Q: Which surface of the target does this binder cover? The target is a bacterial HEPN domain-containing protein, and the binder is a 67-residue minibinder.

Target: MGGNLITGRGQAAYRLELARGFLEEARQDKVLERWRSAVDGAQLAVENAGKAALALAGQIGRTHNPATQLRRLIGEERFDPAYSEKLERLAELAELLGPDIHVQTDYGDEVEGRTPWELFDEADAGQALVVAEEAVSLANQLISKESHEQ

Starting binder: GTLPELLFAIKRRIWSAYRALAQAGSPEERERIRETGKAALRDVLEASGGNPEVRAKYDAYVARIER

A model of the two together, with the target as the first chain:
Amino acid sequence: MGGNLITGRGQAAYRLELARGFLEEARQDKVLERWRSAVDGAQLAVENAGKAALALAGQIGRTHNPATQLRRLIGEERFDPAYSEKLERLAELAELLGPDIHVQTDYGDEVEGRTPWELFDEADAGQALVVAEEAVSLANQLISKESHEQ
Amino acid sequence: GTLPELLFAIKRRIWSAYRALAQAGSPEERERIRETGKAALRDVLEASGGNPEVRAKYDAYVARIER
Repeated sequence: MGGNLITGRGQAAYRLELARGFLEEARQDKVLERWRSAVDGAQLAVENAGKAALALAGQIGRTHNPATQLRRLIGEERFDPAYSEKLERLAELAELLGPDIHVQTDYGDEVEGRTPWELFDEADAGQALVVAEEAVSLANQLISKESHEQ
Repeated sequence: GTLPELLFAIKRRIWSAYRALAQAGSPEERERIRETGKAALRDVLEASGGNPEVRAKYDAYVARIER
């Protein structure tokens, strides 16, 4: 650990570990045909992947929507330009599978009277996992390229 | 990017718009949400190149909110 959970690099590594854990649980939920739960877990994986990238820029704080902060920091040129394409894609994924999805996974569509289990199907779970796998992969690539420590 | 990603995206934006409309507190807020939602869905439709499946979801949403 090196006492680095409170540093940007240590926090990034911890967030990546969380993202991987949520992604694995979401994969298992899809195998078990738990579509709603797979989507829910995929969002958590994406959220933590985005936070891992934010931690590399020294942004430590509470957010459930890292896409906004990622786009701001990219616009402020707070990242090495060599990472811009990966960061832009990660922000896009974090926006696509943002925290507002929990309204649907928790409450469904109250206007039409559809439960969360009726709203999400196999295709939704599959696409959410594709998004989460790419987000975690991007976060891993960003952290790995920061090979120089200290 | 891909058609499956765009189909997922438009579904998500439709549900977000429904939630916002259900929670709107005034006619002015409802009209703003309707305008914002339609613009966001049109962006996805344009990104899809006018794909028929994406268009069908867009048309269903517009029909629902304009009743």

A: It covers a patch of helices and loops where leucines and other nonpolar residues lie among acidic ones. All structures and binding outcomes here are computed, not measured. Each mutant is compared with its parent, the best design so far.

Q: In binder helix 1, W15 rests against target Q104, D109 and L119. Is W15→Y likely to harm binding?

A: No, it is predicted to help, and it carries forward. Y15 keeps Q104 and L119, while binder S16 gains a hydrogen bond to Q104. The smaller ring may let the helix settle better.

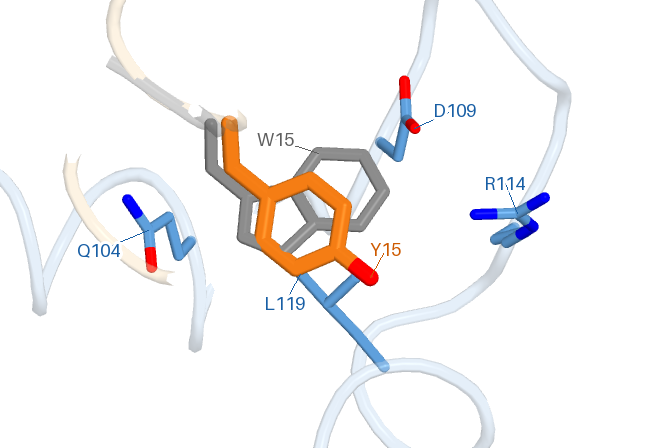
W15→Y is shown with the old side chain gray, the new one orange, and target Q104, D109, R114 and L119 blue. Only one of the repeated predictions is pictured each time, with dashes for its possible hydrogen bonds; some don't hold up in repeat predictions, and the text doesn't count them.

Q: Binder E5 pairs with target R89, while R12 pairs with D100 and touches L96 and I101. Which binds more tightly, the parent or a mutant with E5→R and R12→S?

A: The parent, by a wide predicted margin. The mutant has no reliable pose. Charge repulsion from R89 or the loss of R12's bulk could be responsible.

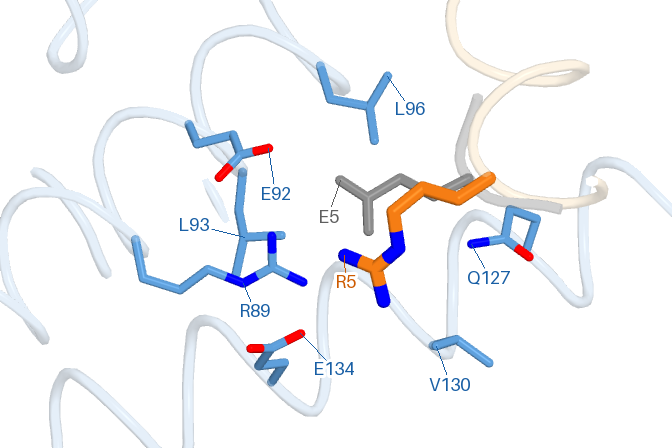
E5→R is shown near target R89, E92 and L96.

Q: R12 also hydrogen-bonds to the target backbone, while binder Y18 only grazes V111. Do R12→L and Y18→M make a weaker binder?

A: No, a stronger one is predicted, and both stay. L12 lies against L96 and I101, binder F8 and A9 gain contacts with A128 and L96 respectively, and M18 remains marginal. Leucine plausibly suits this nonpolar patch, though neither mutation is tested alone.

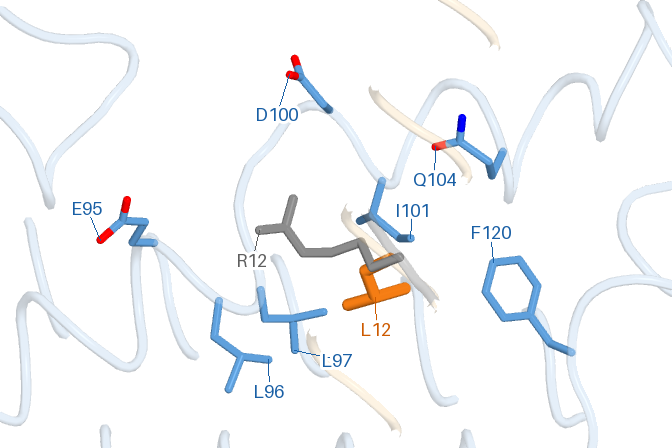
R12→L is shown with target L96, L97, D100 and I101.

Q: Binder S16 brushes target D100 and Q104, and R64 in helix 3 forms a salt bridge with E112. Would S16→Y with R64→H bind less well than the parent?

A: Yes, far less well in the prediction, with no dependable pose. Tyrosine may crowd the interface, and the shorter, mostly neutral histidine may lose the salt bridge.

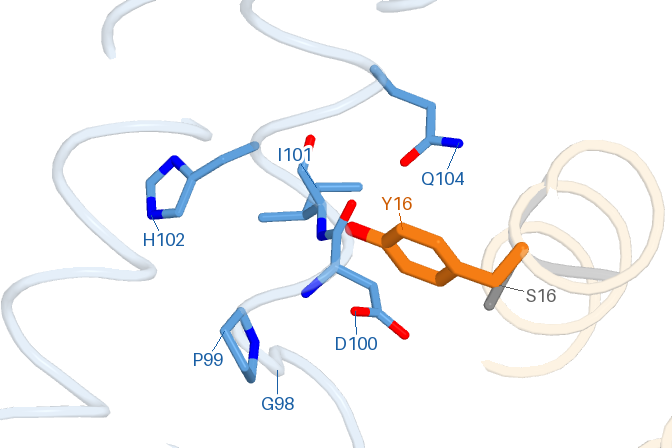
S16→Y is laid onto the parent's pose beside target D100, I101 and Q104.

Q: Binder I14 in helix 1 and T36 in helix 2 make no lasting target contact. Are I14→A and T36→E likely to be harmful?

A: No, they are predicted to be beneficial and join the parent. Neither new residue engages the target, but L12 adds L97 and Y15 hydrogen-bonds to D109, while E5 loses contacts. Any effect seems indirect.

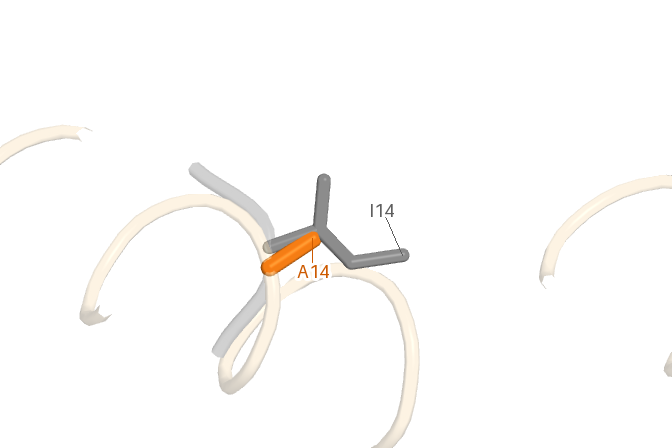
I14→A is shown with no target residue close enough to draw.

Q: Binder K11 pairs with target D124 and hydrogen-bonds to the L119 backbone. One turn along, Y15 touches Q104, D109 and L119. Which binds more tightly, the parent or K11→N with Y15→T?

A: The parent is expected to, by far. The mutant cannot be placed with confidence, perhaps because both side chains are too short to reach the old partners.

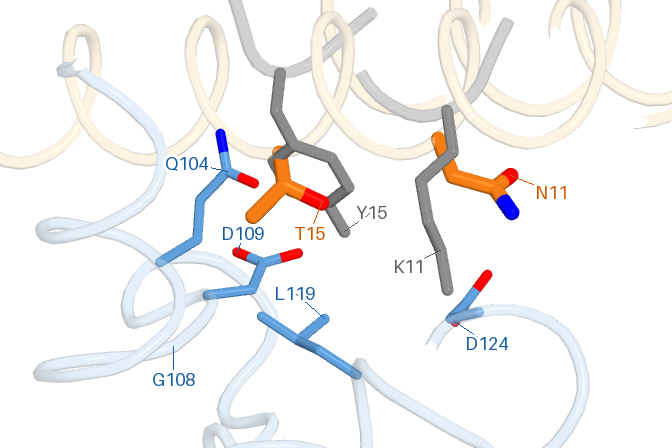
Y15→T and K11→N are shown with target Q104, D109, L119 and D124.

Q: K11 holds target D124, and R64 now bridges to both D109 and E112. Do K11→R and R64→H weaken binding?

A: Yes, predicted binding is much weaker, without a trustworthy pose. Arginine keeps the charge but may fit poorly, or the fault may lie with R64→H, shared with an earlier losing mutant.

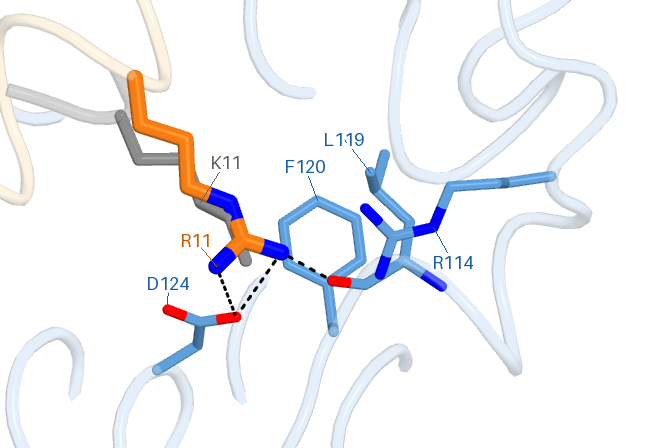
K11→R is shown near target L119, F120 and D124.

Q: F8 in helix 1 nestles against target L97, D124, Q127 and A128. Would F8→Y bind less well when R64→N also replaces the partner of D109 and E112?

A: Yes, it is computed to bind far less well, and no clear pose emerges. Burying a hydroxyl may be costly, and asparagine cannot form salt bridges. Either could matter.

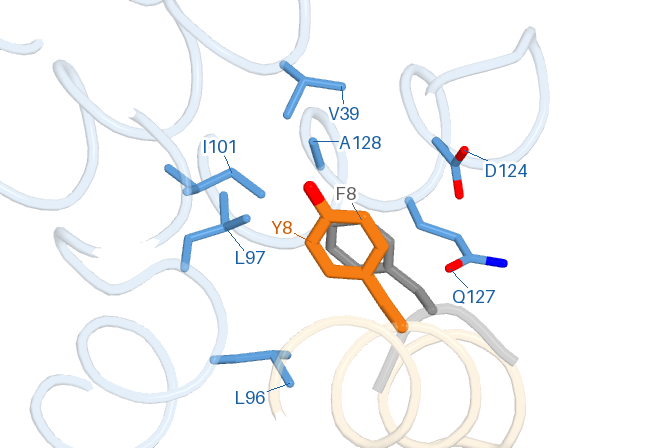
F8→Y is shown among target L97, D124, Q127 and A128.

Q: E5 now only skims target R89 and Q127, while Y15 still lies across Q104, D109 and L119. Are E5→N and Y15→S likely to be harmful?

A: Yes, the predicted harm is large, and the pose is uncertain. As with threonine, a small side chain at 15 may leave a gap, although E5→N could contribute.

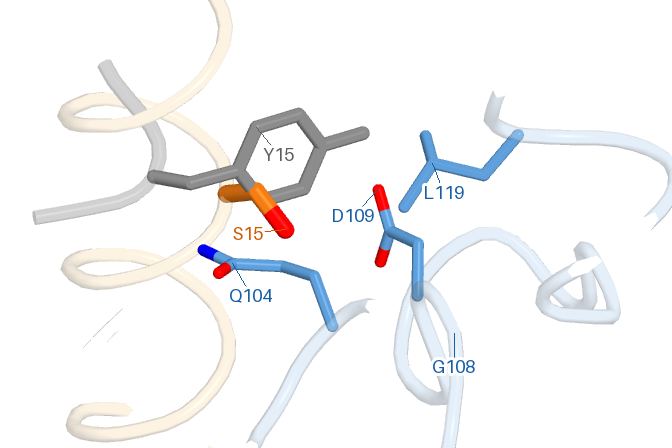
Y15→S is shown with target Q104, D109 and L119.

Q: Y15 also has that hydrogen bond to target D109. Which binds more tightly, the parent or Y15→R alone?

A: Neither; they look equivalent in the prediction, so the parent stays. R15 keeps Q104 and L119 and bonds to the L119 backbone, a bond K11 loses. Its long chain probably substitutes for the ring, despite the like charge of target R114 nearby.

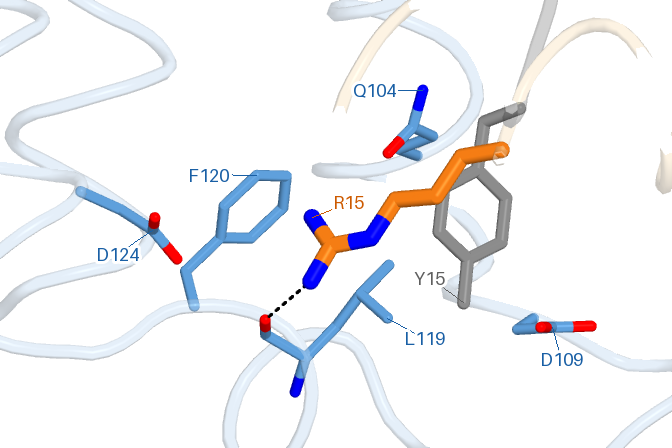
Y15→R is shown beside target Q104, D109 and L119.

Q: What about K11→I with Y15→F, replacing the residues that bond to target D124 and D109? Is that a weaker binder?

A: Yes, it is modelled as far weaker, with no reliable placement. Since position 15 can do without its D109 bond, losing the lysine is the likelier cause, though that is not isolated.

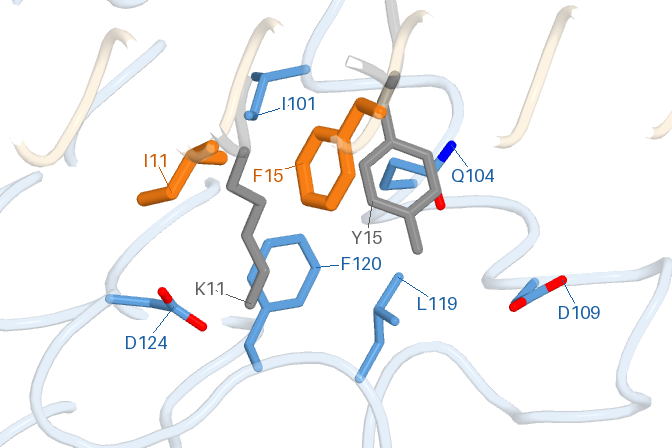
Y15→F and K11→I are shown with target Q104, D109, L119 and D124.

Q: Binder E5 lightly touches target R89 and Q127, and A9 just reaches L96. Would E5→G with A9→G bind less well?

A: Yes, a large loss is predicted, with no convincing pose. Such light contacts do not explain it, but two flexible glycines may destabilize helix 1.

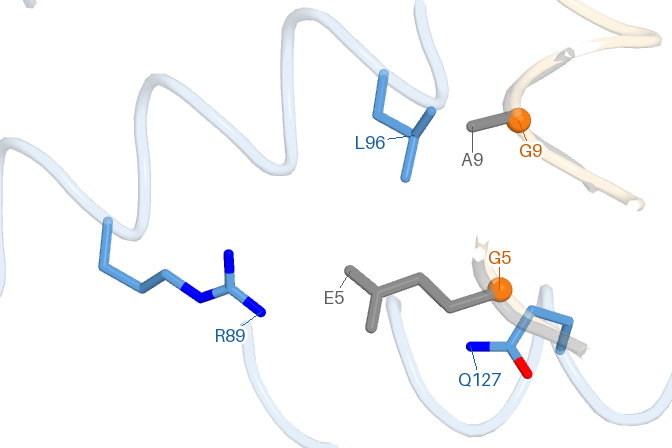
E5→G and A9→G are laid onto the parent's pose near target R89, L96 and Q127.

Q: Y15 covers target Q104, D109 and L119, while V54 in helix 3 has no regular target partner. Are Y15→L and V54→I likely to be harmful?

A: No, they are predicted to be neutral, and the parent is kept. L15 still meets Q104 and L119. Binder E5 regains contacts and R19 loses some. Bulk at 15 seems to count for more than an aromatic ring.

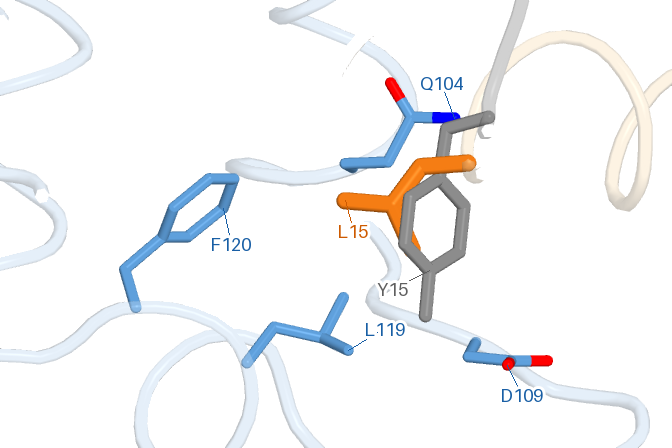
Y15→L is shown with target Q104, D109 and L119.

Q: G1, in the binder's opening loop, has no stable target contact, and E5 is at the fringe of R89 and Q127. Which binds more tightly, the parent or G1→D with E5→L?

A: The mutant is predicted to, and it becomes the parent. The L5 backbone hydrogen-bonds to Q127, while D1 stays free. Leucine favors helices and aspartate can stabilize a helix's start, so either may help.

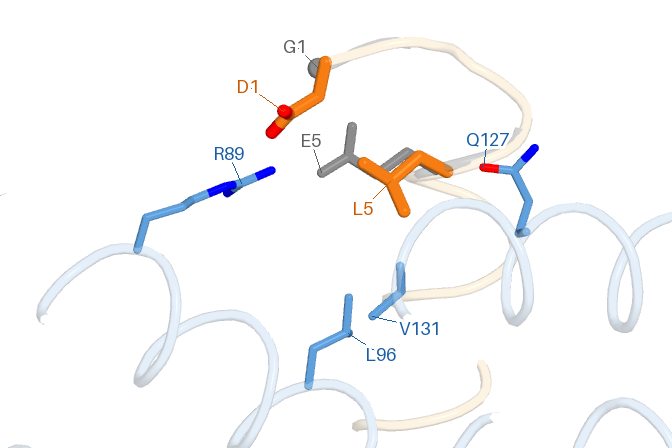
E5→L and G1→D are shown with target R89, L96, Q127 and V131.

Q: R19 in helix 1 lies on target D100 and V103 and hydrogen-bonds to Q104, while K11 holds D124 and L119. Do K11→N and R19→E weaken binding?

A: Yes, predicted binding is weaker. The binder adopts a different pose, with N11 at L96 and E19 paired with R89 but near E134. Losing two positive charges probably spoils the match to the acidic site.

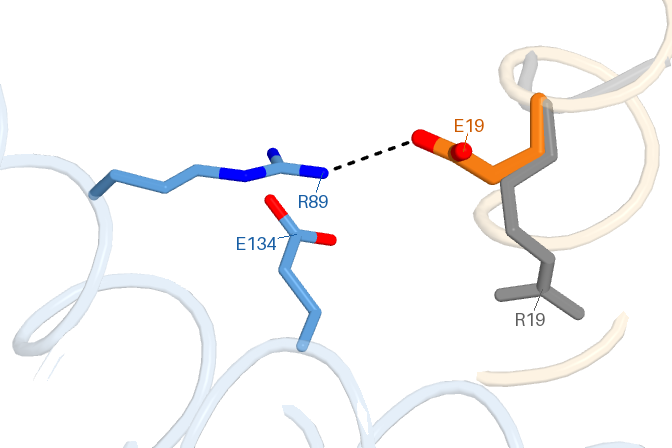
R19→E is shown near target R89 and E134, with the parent laid onto the new pose.

Q: Binder L12 sits on target L96, L97 and I101, and R64 pairs with D109 and E112. Would L12→D with R64→K bind less well?

A: Yes, much poorer binding is expected, and no credible pose appears. A carboxylate on that nonpolar patch is the likely problem, though lysine may also replace arginine imperfectly.

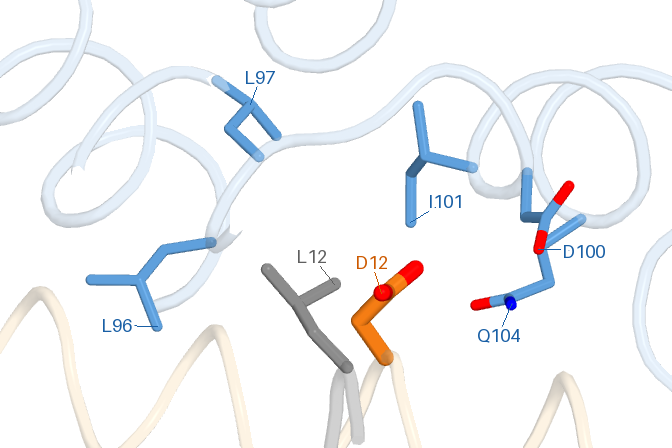
L12→D is shown with target L96, L97, D100 and I101.

Q: Which design ranks best overall?

A: The one carrying G1→D, E5→L, R12→L, I14→A, W15→Y, Y18→M and T36→E. It is predicted to bind far better than the start, with a confidently modelled interface.

Its sequence is: DTLPLLLFAIKLRAYSAMRALAQAGSPEERERIREEGKAALRDVLEASGGNPEVRAKYDAYVARIER

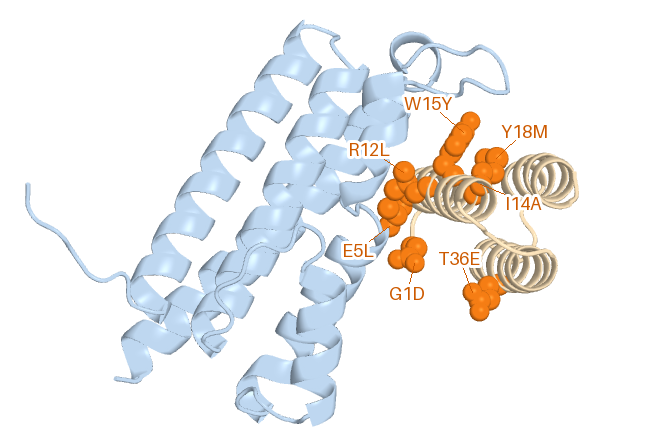
The final complex shows the target in pale blue and the binder in pale orange, with side chains that differ from the start as orange spheres.

Q: What does this target want from a binder?

A: The predictions favor a nonpolar center on helix 1, with F8 against target D124, Q127 and A128, and L12 on L96, L97 and I101. Position 15 suits a sizable side chain over Q104 and L119: tyrosine outranks tryptophan, and mutants with arginine or leucine do about as well as tyrosine. Around this center they favor positive residues facing the target's acids, with K11 at D124, R19 near D100 and R64 at D109 and E112.

They disfavor mutants that replace those positive residues or F8, put serine or aspartate at 12, put a small residue at 15 or a bulky one at 16, or add glycines to helix 1. These warnings all come from paired mutations, so each is less certain on its own.